# Editing a nanobody against PTS glucose transporter subunit IIB

Target, PTS glucose transporter subunit IIB from Mycoplasmatota (possibly one domain): MNFKIKLKIVFLSIITLGFIWIKWSKESKNQGNTIYQSKKSGINVNRLLEYIGKDNIKHISNTSSRLVVEIINPEEIQIENIKKLGKVSGIMLNSKKLSIILNEYTSAVKEELELLRGK

Starting nanobody, numbered sequentially like the target: QVQLVESGGGLVQAGGSLRLSCAASGSTLSPNYMGWYRQAPGKQREVVATSSRRFGPYYADSVKGRFTISRDNDKNTVDLQMNNLKPEDTADYYCRAFQNSPSGPSSRYWGQGTQVTVSS

Predicted complex (target, then binder):
């Protein structure tokens, strides 16, 4: 997939998520726990940690839909096994970072990863 | 089973140098990377430096320019030359290796550690 196609996909994803966010924010004032945030991780986070390597993580951060893991050695990342966990809408790996698109599960997965690695 | 054996730790004055060595054993071992981690009392284990077959060496910011990692693939050894040592470098230093096996699960290996103490 070339760079222009990747940029178009990213722009479309951002616009779509923006509309959903605005709508859900208004509705959540009336409904409580039916908002765009998931309280469950939706995947086996212990296995995710295994496939990344507990001691291969420098820092974990996130956006609203993307988990970003700063890594030490990209060779330790078991990408094909991460894809098999489910709920993974996209994954990118370079020499410094692993990015996983988890959408509404992002916050819960990050929180559980931090807890499991002792942070 | 793979064994990692560290050597070269000890007591050194600030500003001094030490060279750590780690030998990996196992007749079929060809690690994707080898490296050094350290753990000071009361702190979490942190990376110091790694040497990867596919990527350039990695150094923690706190050791860049002072430490040099080198690897001998024929001997399956990894060395860490530590220059201009500071008291904050005091820690247990651990050798680590990672091997992705085409026919089996990926494996992570740790050594038993070697103590480095830097006195002021």
């Amino acid at each position: 997939m070339n760079f222009k196609i990747k940029l178009k996909i990213v722009f479309l994803s951002i616009i779509t998520l923006g509309f959903i966010w605005i709508k859900w924010s208004k509705e959540s004032k009336n409904q409580g726990n039916t908002i765009y945030q998931s309280k469950k991780s939706g995947i086996n986070v212990n296995r995710l940690l295994e496939y990344i390597g507990k001691d291969n993580i420098k820092h974990i951060s996130n956006t609203s839909s993307r988990l970003v893991v700063e890594i030490i050695n990209p060779e330790e990342i078991q990408i094909e096994n991460i894809k098999k966990l489910g709920k993974v809408s996209g994954i990118m790996l370079n020499s410094k970072k692993l990015s996983i698109i988890l959408n509404e599960y992002t916050s819960a997965v990050k929180e559980e990863l931090e807890l499991l690695r002792g942070k | 089973q793979v064994q990692l054996v560290e050597s070269g730790g000890g007591l050194v004055q600030a500003g001094g140098s030490l060279r750590l060595s780690c030998a990996a054993s196992g007749s079929t071992l060809s690690p994707n990377y080898m490296g050094w981690y350290r753990q000071a009392p009361g702190k979490q284990r942190e990376v110091v430096a790694t040497s990867s077959r596919r990527f350039g060496p990695y150094y923690a910011d706190s050791v860049k320019g002072r430490f040099t990692i080198s690897r001998d693939n024929d001997k399956n050894t990894v060395d860490l030359q530590m220059n201009n040592l500071k008291p904050e470098d005091t820690a247990d230093y651990y050798c680590r290796a990672f091997q992705n096996s085409p026919s089996g699960p990926s494996s992570r290996y740790w050594g038993q550690g070697t103590q480095v103490t830097v006195s002021s």

All structures and binding changes here are computed predictions, not experimental observations.

## Tyr33→Gln, Arg53→Trp, Tyr58→Leu

Problem: If these edits go into the binder, is the predicted complex more or less stable?

Solution: Less stable. In the parent sequence, CDR1's Tyr33 packs against target Asn73 and Glu76, hydrogen-bonding to the latter. In CDR2, Arg53 grazes target Glu75, while Tyr58 lies against target Ile72 and hydrogen-bonds to target Lys58. Losing both rings may be costly, but the candidate has no reliable pose to inspect and is dropped.

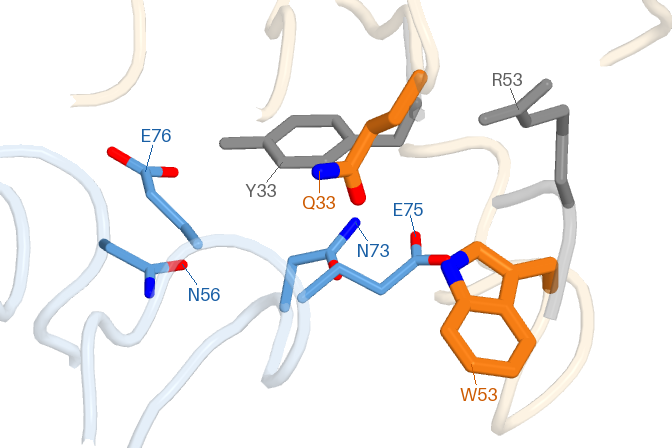
Tyr33→Gln and Arg53→Trp overlaid on the parent pose near target Asn73, Glu75 and Glu76, with old side chains gray, new ones orange and target residues blue. Dashes in these pictures mark polar contacts in a single prediction; the text counts only contacts that most of the models share.

## Tyr33→Gln, Arg54→Asn, Arg108→Leu

Problem: Do these edits reduce the binder's predicted affinity?

Solution: Yes, they reduce it. Besides changing Tyr33, they remove CDR2's Arg54, which rests on target Glu75, and CDR3's Arg108, which salt-bridges to target Glu76 and hydrogen-bonds to the target's Glu50 backbone. Shedding positive charge beside acidic residues plausibly hurts, although the new pose is uncertain. The parent sequence stays.

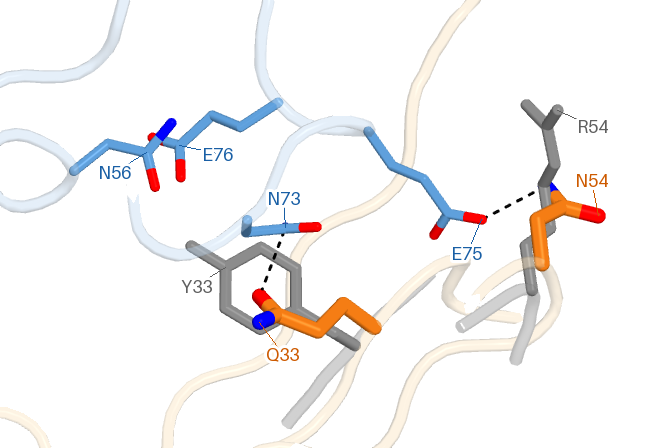
Tyr33→Gln and Arg54→Asn near target Asn73, Glu75 and Glu76.

## Tyr33→Arg, Tyr58→Trp, Arg108→His

Problem: Are these edits neutral for predicted binding?

Solution: No, they are detrimental, and are discarded. Histidine is shorter than arginine and mostly uncharged, so it probably cannot keep the salt bridge to target Glu76. Both tyrosine contacts change too, and without a dependable pose the blame cannot be divided.

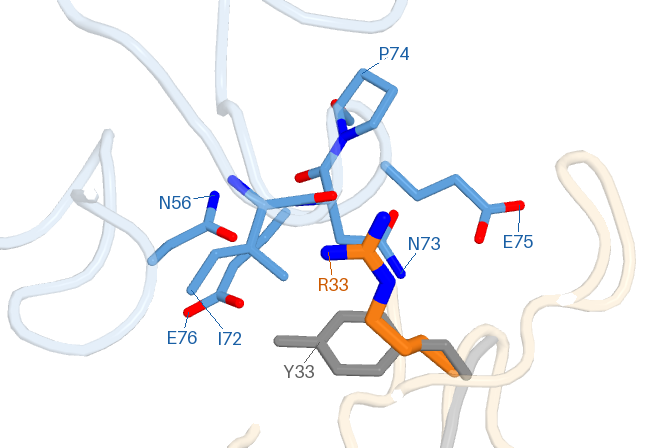
Tyr33→Arg overlaid on the parent pose near target Asn73, Glu75 and Glu76.

## Tyr33→Ser

Problem: How is predicted binding affected by this edit?

Solution: It isn't, really. Serine gives up the ring's packing and the hydrogen bond to target Glu76, but bonds to target Asn73. Binder Tyr58 also loses its bond to target Lys58. The ring at 33 appears dispensable, but with no gain the parent sequence remains.

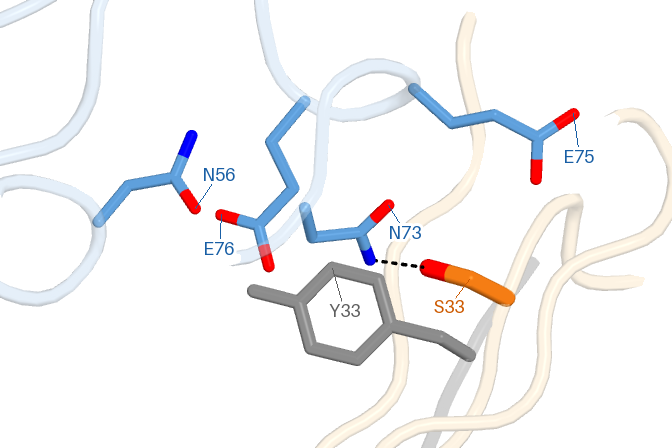
Tyr33→Ser near target Asn73, Glu75 and Glu76.

## Tyr33→Thr

Problem: Assess whether this edit damages predicted binding.

Solution: It doesn't; binding improves. In place of tyrosine's contacts, threonine hydrogen-bonds to target Asn73 and Glu75 and packs against Asn73. Its short reach seems to suit this polar spot, and its methyl group may supply packing that serine lacks here. This candidate becomes the parent sequence.

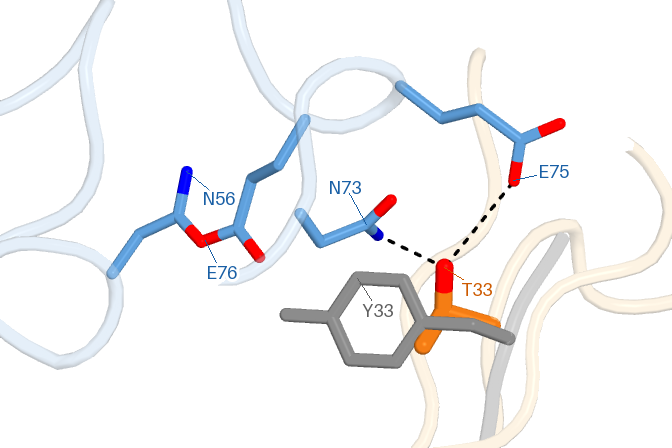
Tyr33→Thr near target Asn73, Glu75 and Glu76.

## Phe98→Ile

Problem: With this edit, is the modelled complex more or less stable?

Solution: Less stable. CDR3's Phe98 packs against target Glu76, and isoleucine reaches both Glu75 and Glu76. However, hydrogen bonds vanish between binder Thr33 and target Asn73, and between framework Tyr37 and the target's Asp55 backbone. Binder Arg108 trades the backbone of target Glu50 for that of Glu76. The branched side chain may unsettle its neighbours, and Phe98 is retained.

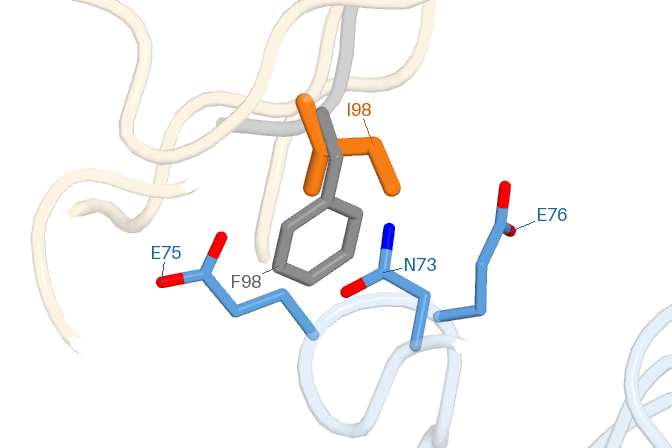
Phe98→Ile near target Asn73, Glu75 and Glu76, with the old binder overlaid on the new pose.

## Tyr58→Leu

Problem: Does this edit alone reduce expected affinity?

Solution: Yes, it reduces it. The binder's tyrosine covers target Ile72 and Lys58, whereas the leucine candidate cannot be placed with confidence. Leucine is hydrophobic but shorter and not flat, suggesting that shape matters here. Tyr58 stays.

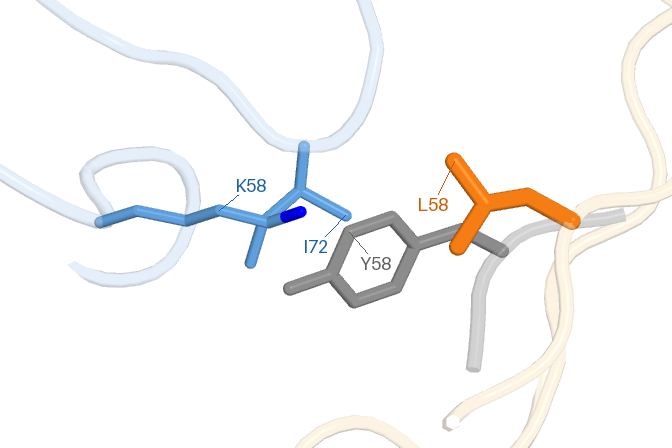
Tyr58→Leu near target Lys58 and Ile72.

## Arg54→Lys, Tyr58→Phe, Ser106→Phe

Problem: Is this combination neutral as far as predicted binding goes?

Solution: No, it is detrimental. Lys54 only brushes target Glu75, where arginine packed, and Phe58 keeps target Ile72 but loses Lys58. In CDR3, Phe106 adds packing on target Glu76 and Gln78, yet framework Tyr37 loses its hydrogen bond to target Asp55 and Trp110 its packing there. The losses apparently outweigh the gain, and the candidate is set aside.

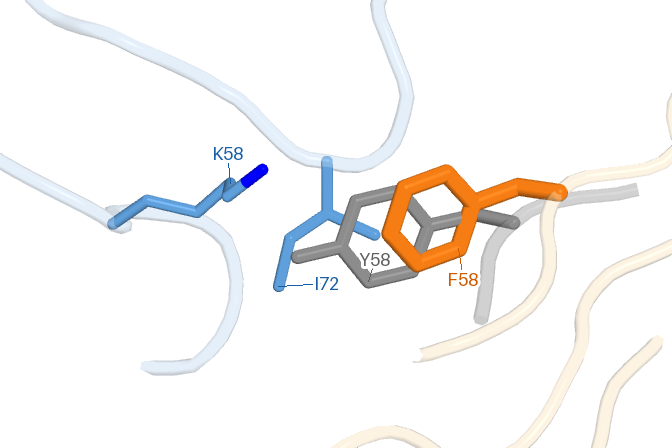
Tyr58→Phe near target Lys58 and Ile72.

## Pro105→Asn, Ser106→Gly, Ser107→Thr

Problem: How do these CDR3 edits affect predicted binding?

Solution: Positively. Asn105 lightly touches target Gln78 and Asn81, where proline made no lasting contact. Position 106 still grazes target Gln78, 107 remains clear, and binder Thr33 gains packing on target Glu75. Such modest changes explain little, though a more flexible loop may settle better. All three edits enter the parent sequence.

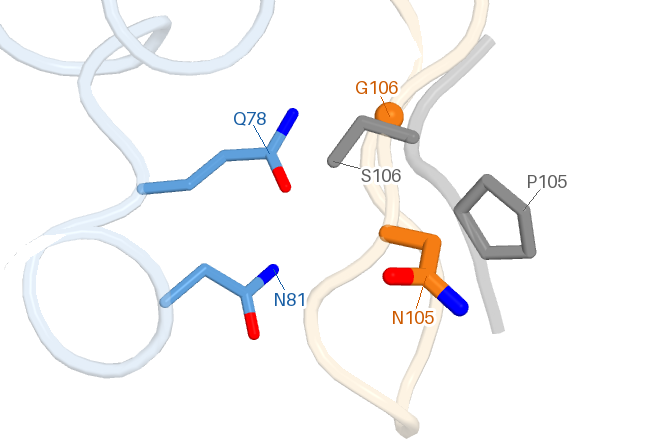
Pro105→Asn and Ser106→Gly near target Gln78 and Asn81.

## Tyr58→Ala

Problem: Assess whether this edit damages modelled binding.

Solution: It does; binding suffers badly, and no trustworthy pose emerges. In this parent sequence, Tyr58 packs on target Ile72 and Lys58 and hydrogen-bonds to the latter. A methyl group can hardly replace that, so this lone edit marks the tyrosine as a likely anchor. It is kept.

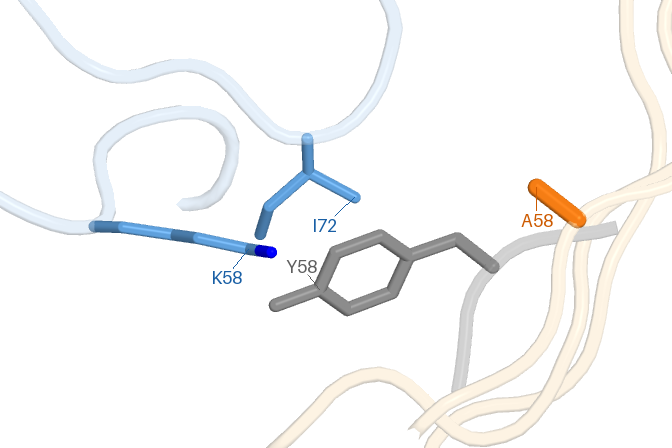
Tyr58→Ala near target Lys58 and Ile72.

## Phe55→Lys, Phe98→Lys, Gly104→Asn

Problem: Would these edits make the predicted complex more or less stable?

Solution: Much less stable. CDR2's Phe55 packs on target Pro74 and Glu75, Phe98 on target Glu76, and CDR3's Gly104 skims target Gln78 and Asn81. Lysines might seem to suit the glutamates, but the rings' packing probably matters more. The candidate's placement is too uncertain to confirm this, and it is dropped.

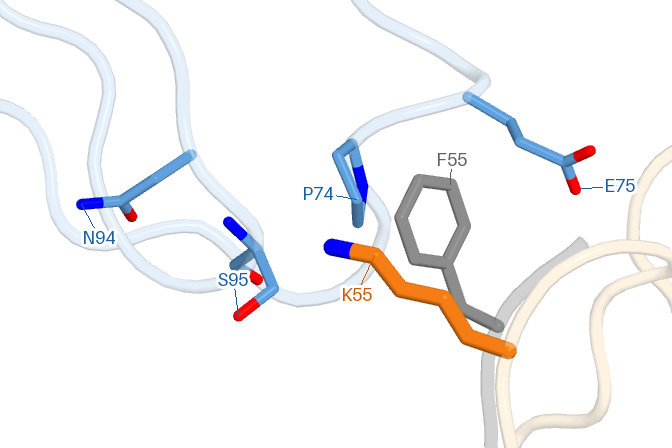
Phe55→Lys overlaid on the parent pose near target Pro74, Glu75, Asn94 and Ser95.

## Phe55→Tyr, Asn105→Ile, Gly106→Ala

Problem: Do these edits lower the binder's computed affinity?

Solution: No, they leave it about as is. Tyr55 preserves the ring's packing on target Pro74 and Glu75. Ile105 loses asparagine's faint contacts, while Ala106 still brushes target Gln78. At target Glu75, binder Thr33 swaps packing for a hydrogen bond and Phe98 gains packing. These shifts seem to balance, and the parent sequence stands.

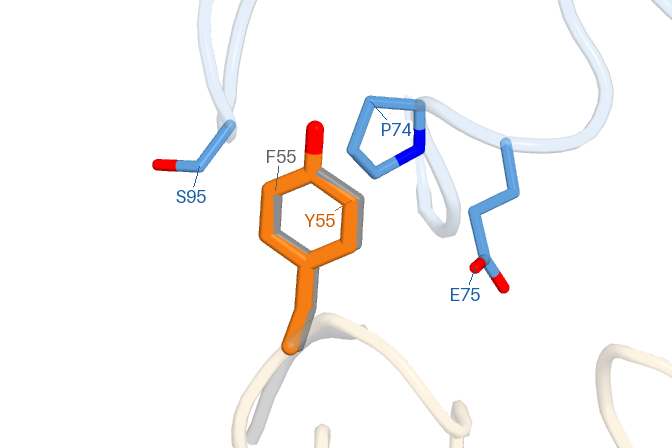
Phe55→Tyr near target Pro74, Glu75 and Ser95.

## Asn32→Lys, Gln99→His, Asn100→Gln

Problem: Are these edits neutral for expected binding?

Solution: No, they are beneficial, and all are carried forward. CDR1's Asn32 only grazed target Glu75; lysine packs against it and hydrogen-bonds to its backbone. In CDR3, position 99 stays out of contact, and 100 shifts its light touch from target Glu75 to Ile77 and Gln78. Binder Gly106 gains a backbone hydrogen bond to target Gln78, and Arg108 bonds to the target's Glu76 backbone, although Thr33 loses packing. A long, positive side chain plausibly suits this acidic patch, but its contribution is not isolated.

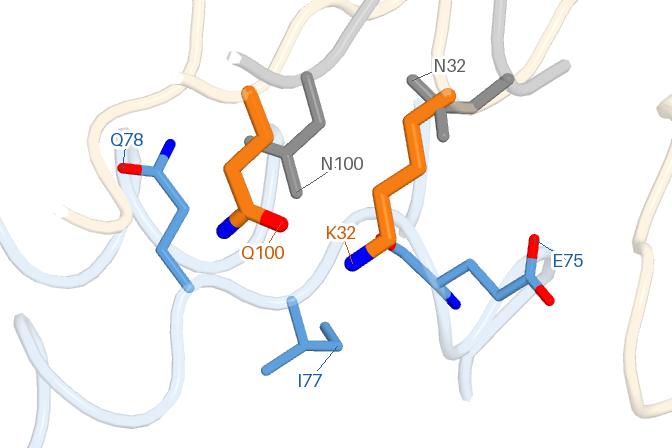
Asn32→Lys and Asn100→Gln near target Glu75, Ile77 and Gln78.

## Tyr58→Pro, Arg96→Ser, Asn105→Val

Problem: How is modelled binding affected by these edits?

Solution: Very negatively. Pro58 scarcely reaches target Ile72. Ser96 abandons the salt bridges from CDR3's Arg96 to target Asp55 and Glu76, and Val105 cannot make the hydrogen bond that Asn105 now forms with target Asn81. Binder Tyr37, Gly106 and Arg108 also lose hydrogen bonds, which a new one from binder Thr50 to target Asn73 apparently cannot offset. Nothing is kept.

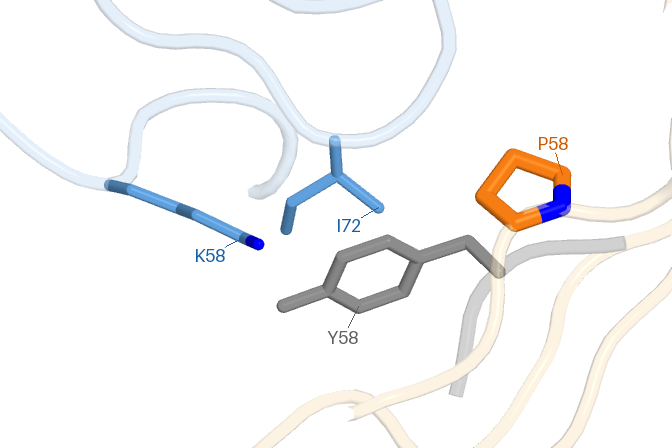
Tyr58→Pro near target Lys58 and Ile72.

## Pro31→Phe, Thr33→Ser, Arg53→Lys

Problem: Assess whether these edits damage predicted binding.

Solution: They don't; binding improves, giving a new parent sequence. CDR1 position 31 makes no steady contact either way. Thr33, by now bonded to target Glu76, gives way to a serine that bonds to target Asn73 and packs on Glu75. Position 53 loses its backbone hydrogen bond to target Glu75, but binder Lys32 exchanges its backbone bond there for a salt bridge, and Phe98 adds packing. Binder Tyr37 lets go of target Asp55. The rearrangement around Glu75 may explain the gain, which cannot be credited to serine alone.

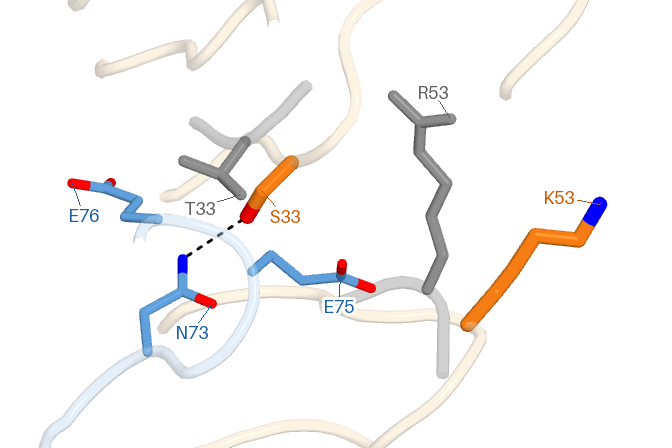
Thr33→Ser and Arg53→Lys near target Asn73, Glu75 and Glu76.

## Leu29→Phe, Phe55→Tyr, Thr107→Asn

Problem: With these edits, is the computed complex more or less stable?

Solution: Less stable, so they are dropped. Binder positions 29 and 107 stay off the target. Phe55 now packs on target Pro74, Glu75, Asn94 and Ser95, and tyrosine keeps all but Asn94. Meanwhile binder Lys32 and Tyr37 regain hydrogen bonds to the target's backbone, and Trp110 packs on target Asp55. The contacts do not readily explain the decline, especially as Tyr55 was tolerated in an earlier combination.

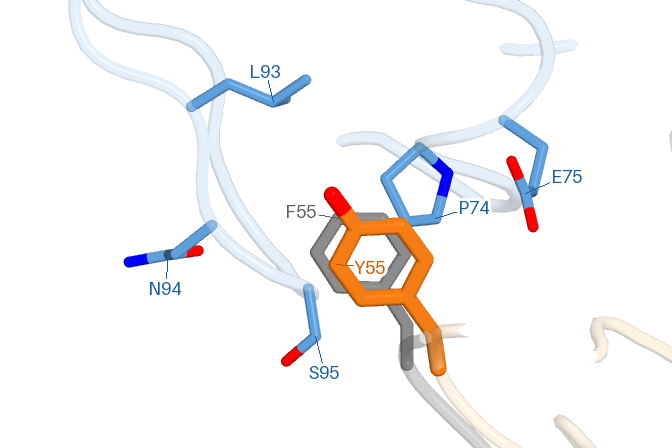
Phe55→Tyr near target Pro74, Glu75, Asn94 and Ser95.

## Phe98→Tyr, Gln100→Asn, Gly106→Ser

Problem: Do these edits reduce the binder's predicted affinity?

Solution: Yes, sharply. Tyr98 still packs on target Glu75 and Glu76, but Asn100 loses its light contacts, and Ser106 lacks glycine's backbone hydrogen bond to target Gln78. Binder Lys32 loses its salt bridge to target Glu75, Ser52 its packing there, and Asn105 its bond to target Asn81. Individually conservative edits seem to disturb the polar network together, and none is kept.

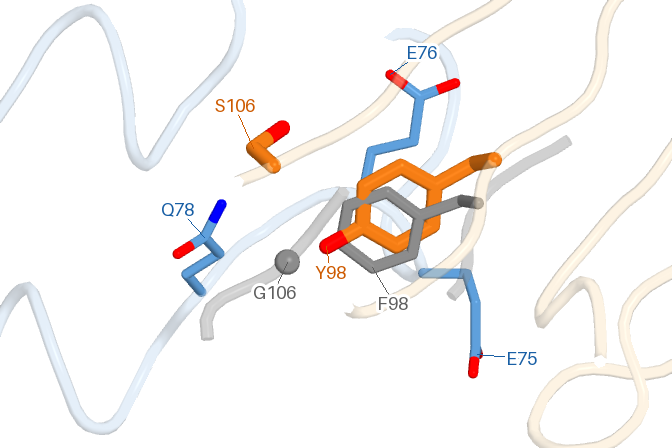
Phe98→Tyr and Gly106→Ser near target Glu75, Glu76 and Gln78.

## What the target wants

The best design comes from the Pro31→Phe, Thr33→Ser, Arg53→Lys candidate. It is predicted to bind far better than the start, with a confidently modelled interface.

Final sequence: QVQLVESGGGLVQAGGSLRLSCAASGSTLSFKSMGWYRQAPGKQREVVATSSKRFGPYYADSVKGRFTISRDNDKNTVDLQMNNLKPEDTADYYCRAFHQSPSGNGTRYWGQGTQVTVSS

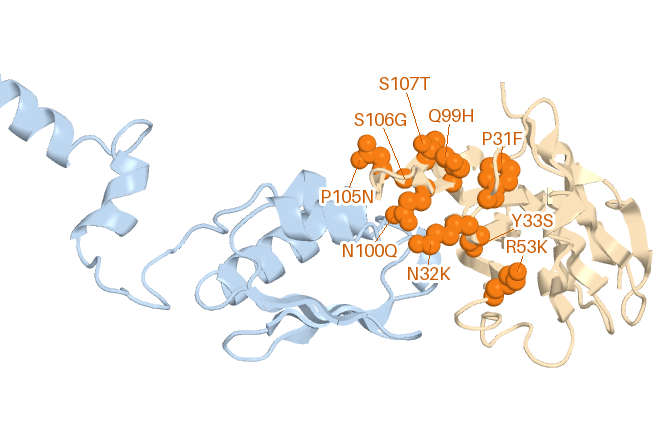
The final complex, with the target pale blue, the binder pale orange and side chains that differ from the start as orange spheres.

The predictions favor long, positive side chains around the target's acidic residues: binder Lys32 pairs with helical Glu75, Arg108 with neighbouring Glu76, and Arg96 with both Glu76 and Asp55. Beside target Asn73, they favor a small hydroxyl-bearing residue at binder position 33, threonine or serine depending on context.

They also favor aromatic packing. Binder Tyr58, joined by framework Val47, covers target Ile72; Phe55 lies against target Pro74; and Phe98 rests on the central glutamates. Single edits support keeping Tyr58 and Phe98 most directly. At the interface's edge, binder Asn105 and Gly106 supply hydrogen bonds to target Asn81 and Gln78, though only combined edits test them.

The predictions argue against shrinking Tyr58, trading the phenylalanines for aliphatic or charged side chains, and removing the arginines that form salt bridges. A new local contact is no assurance of better predicted binding when hydrogen bonds elsewhere are lost.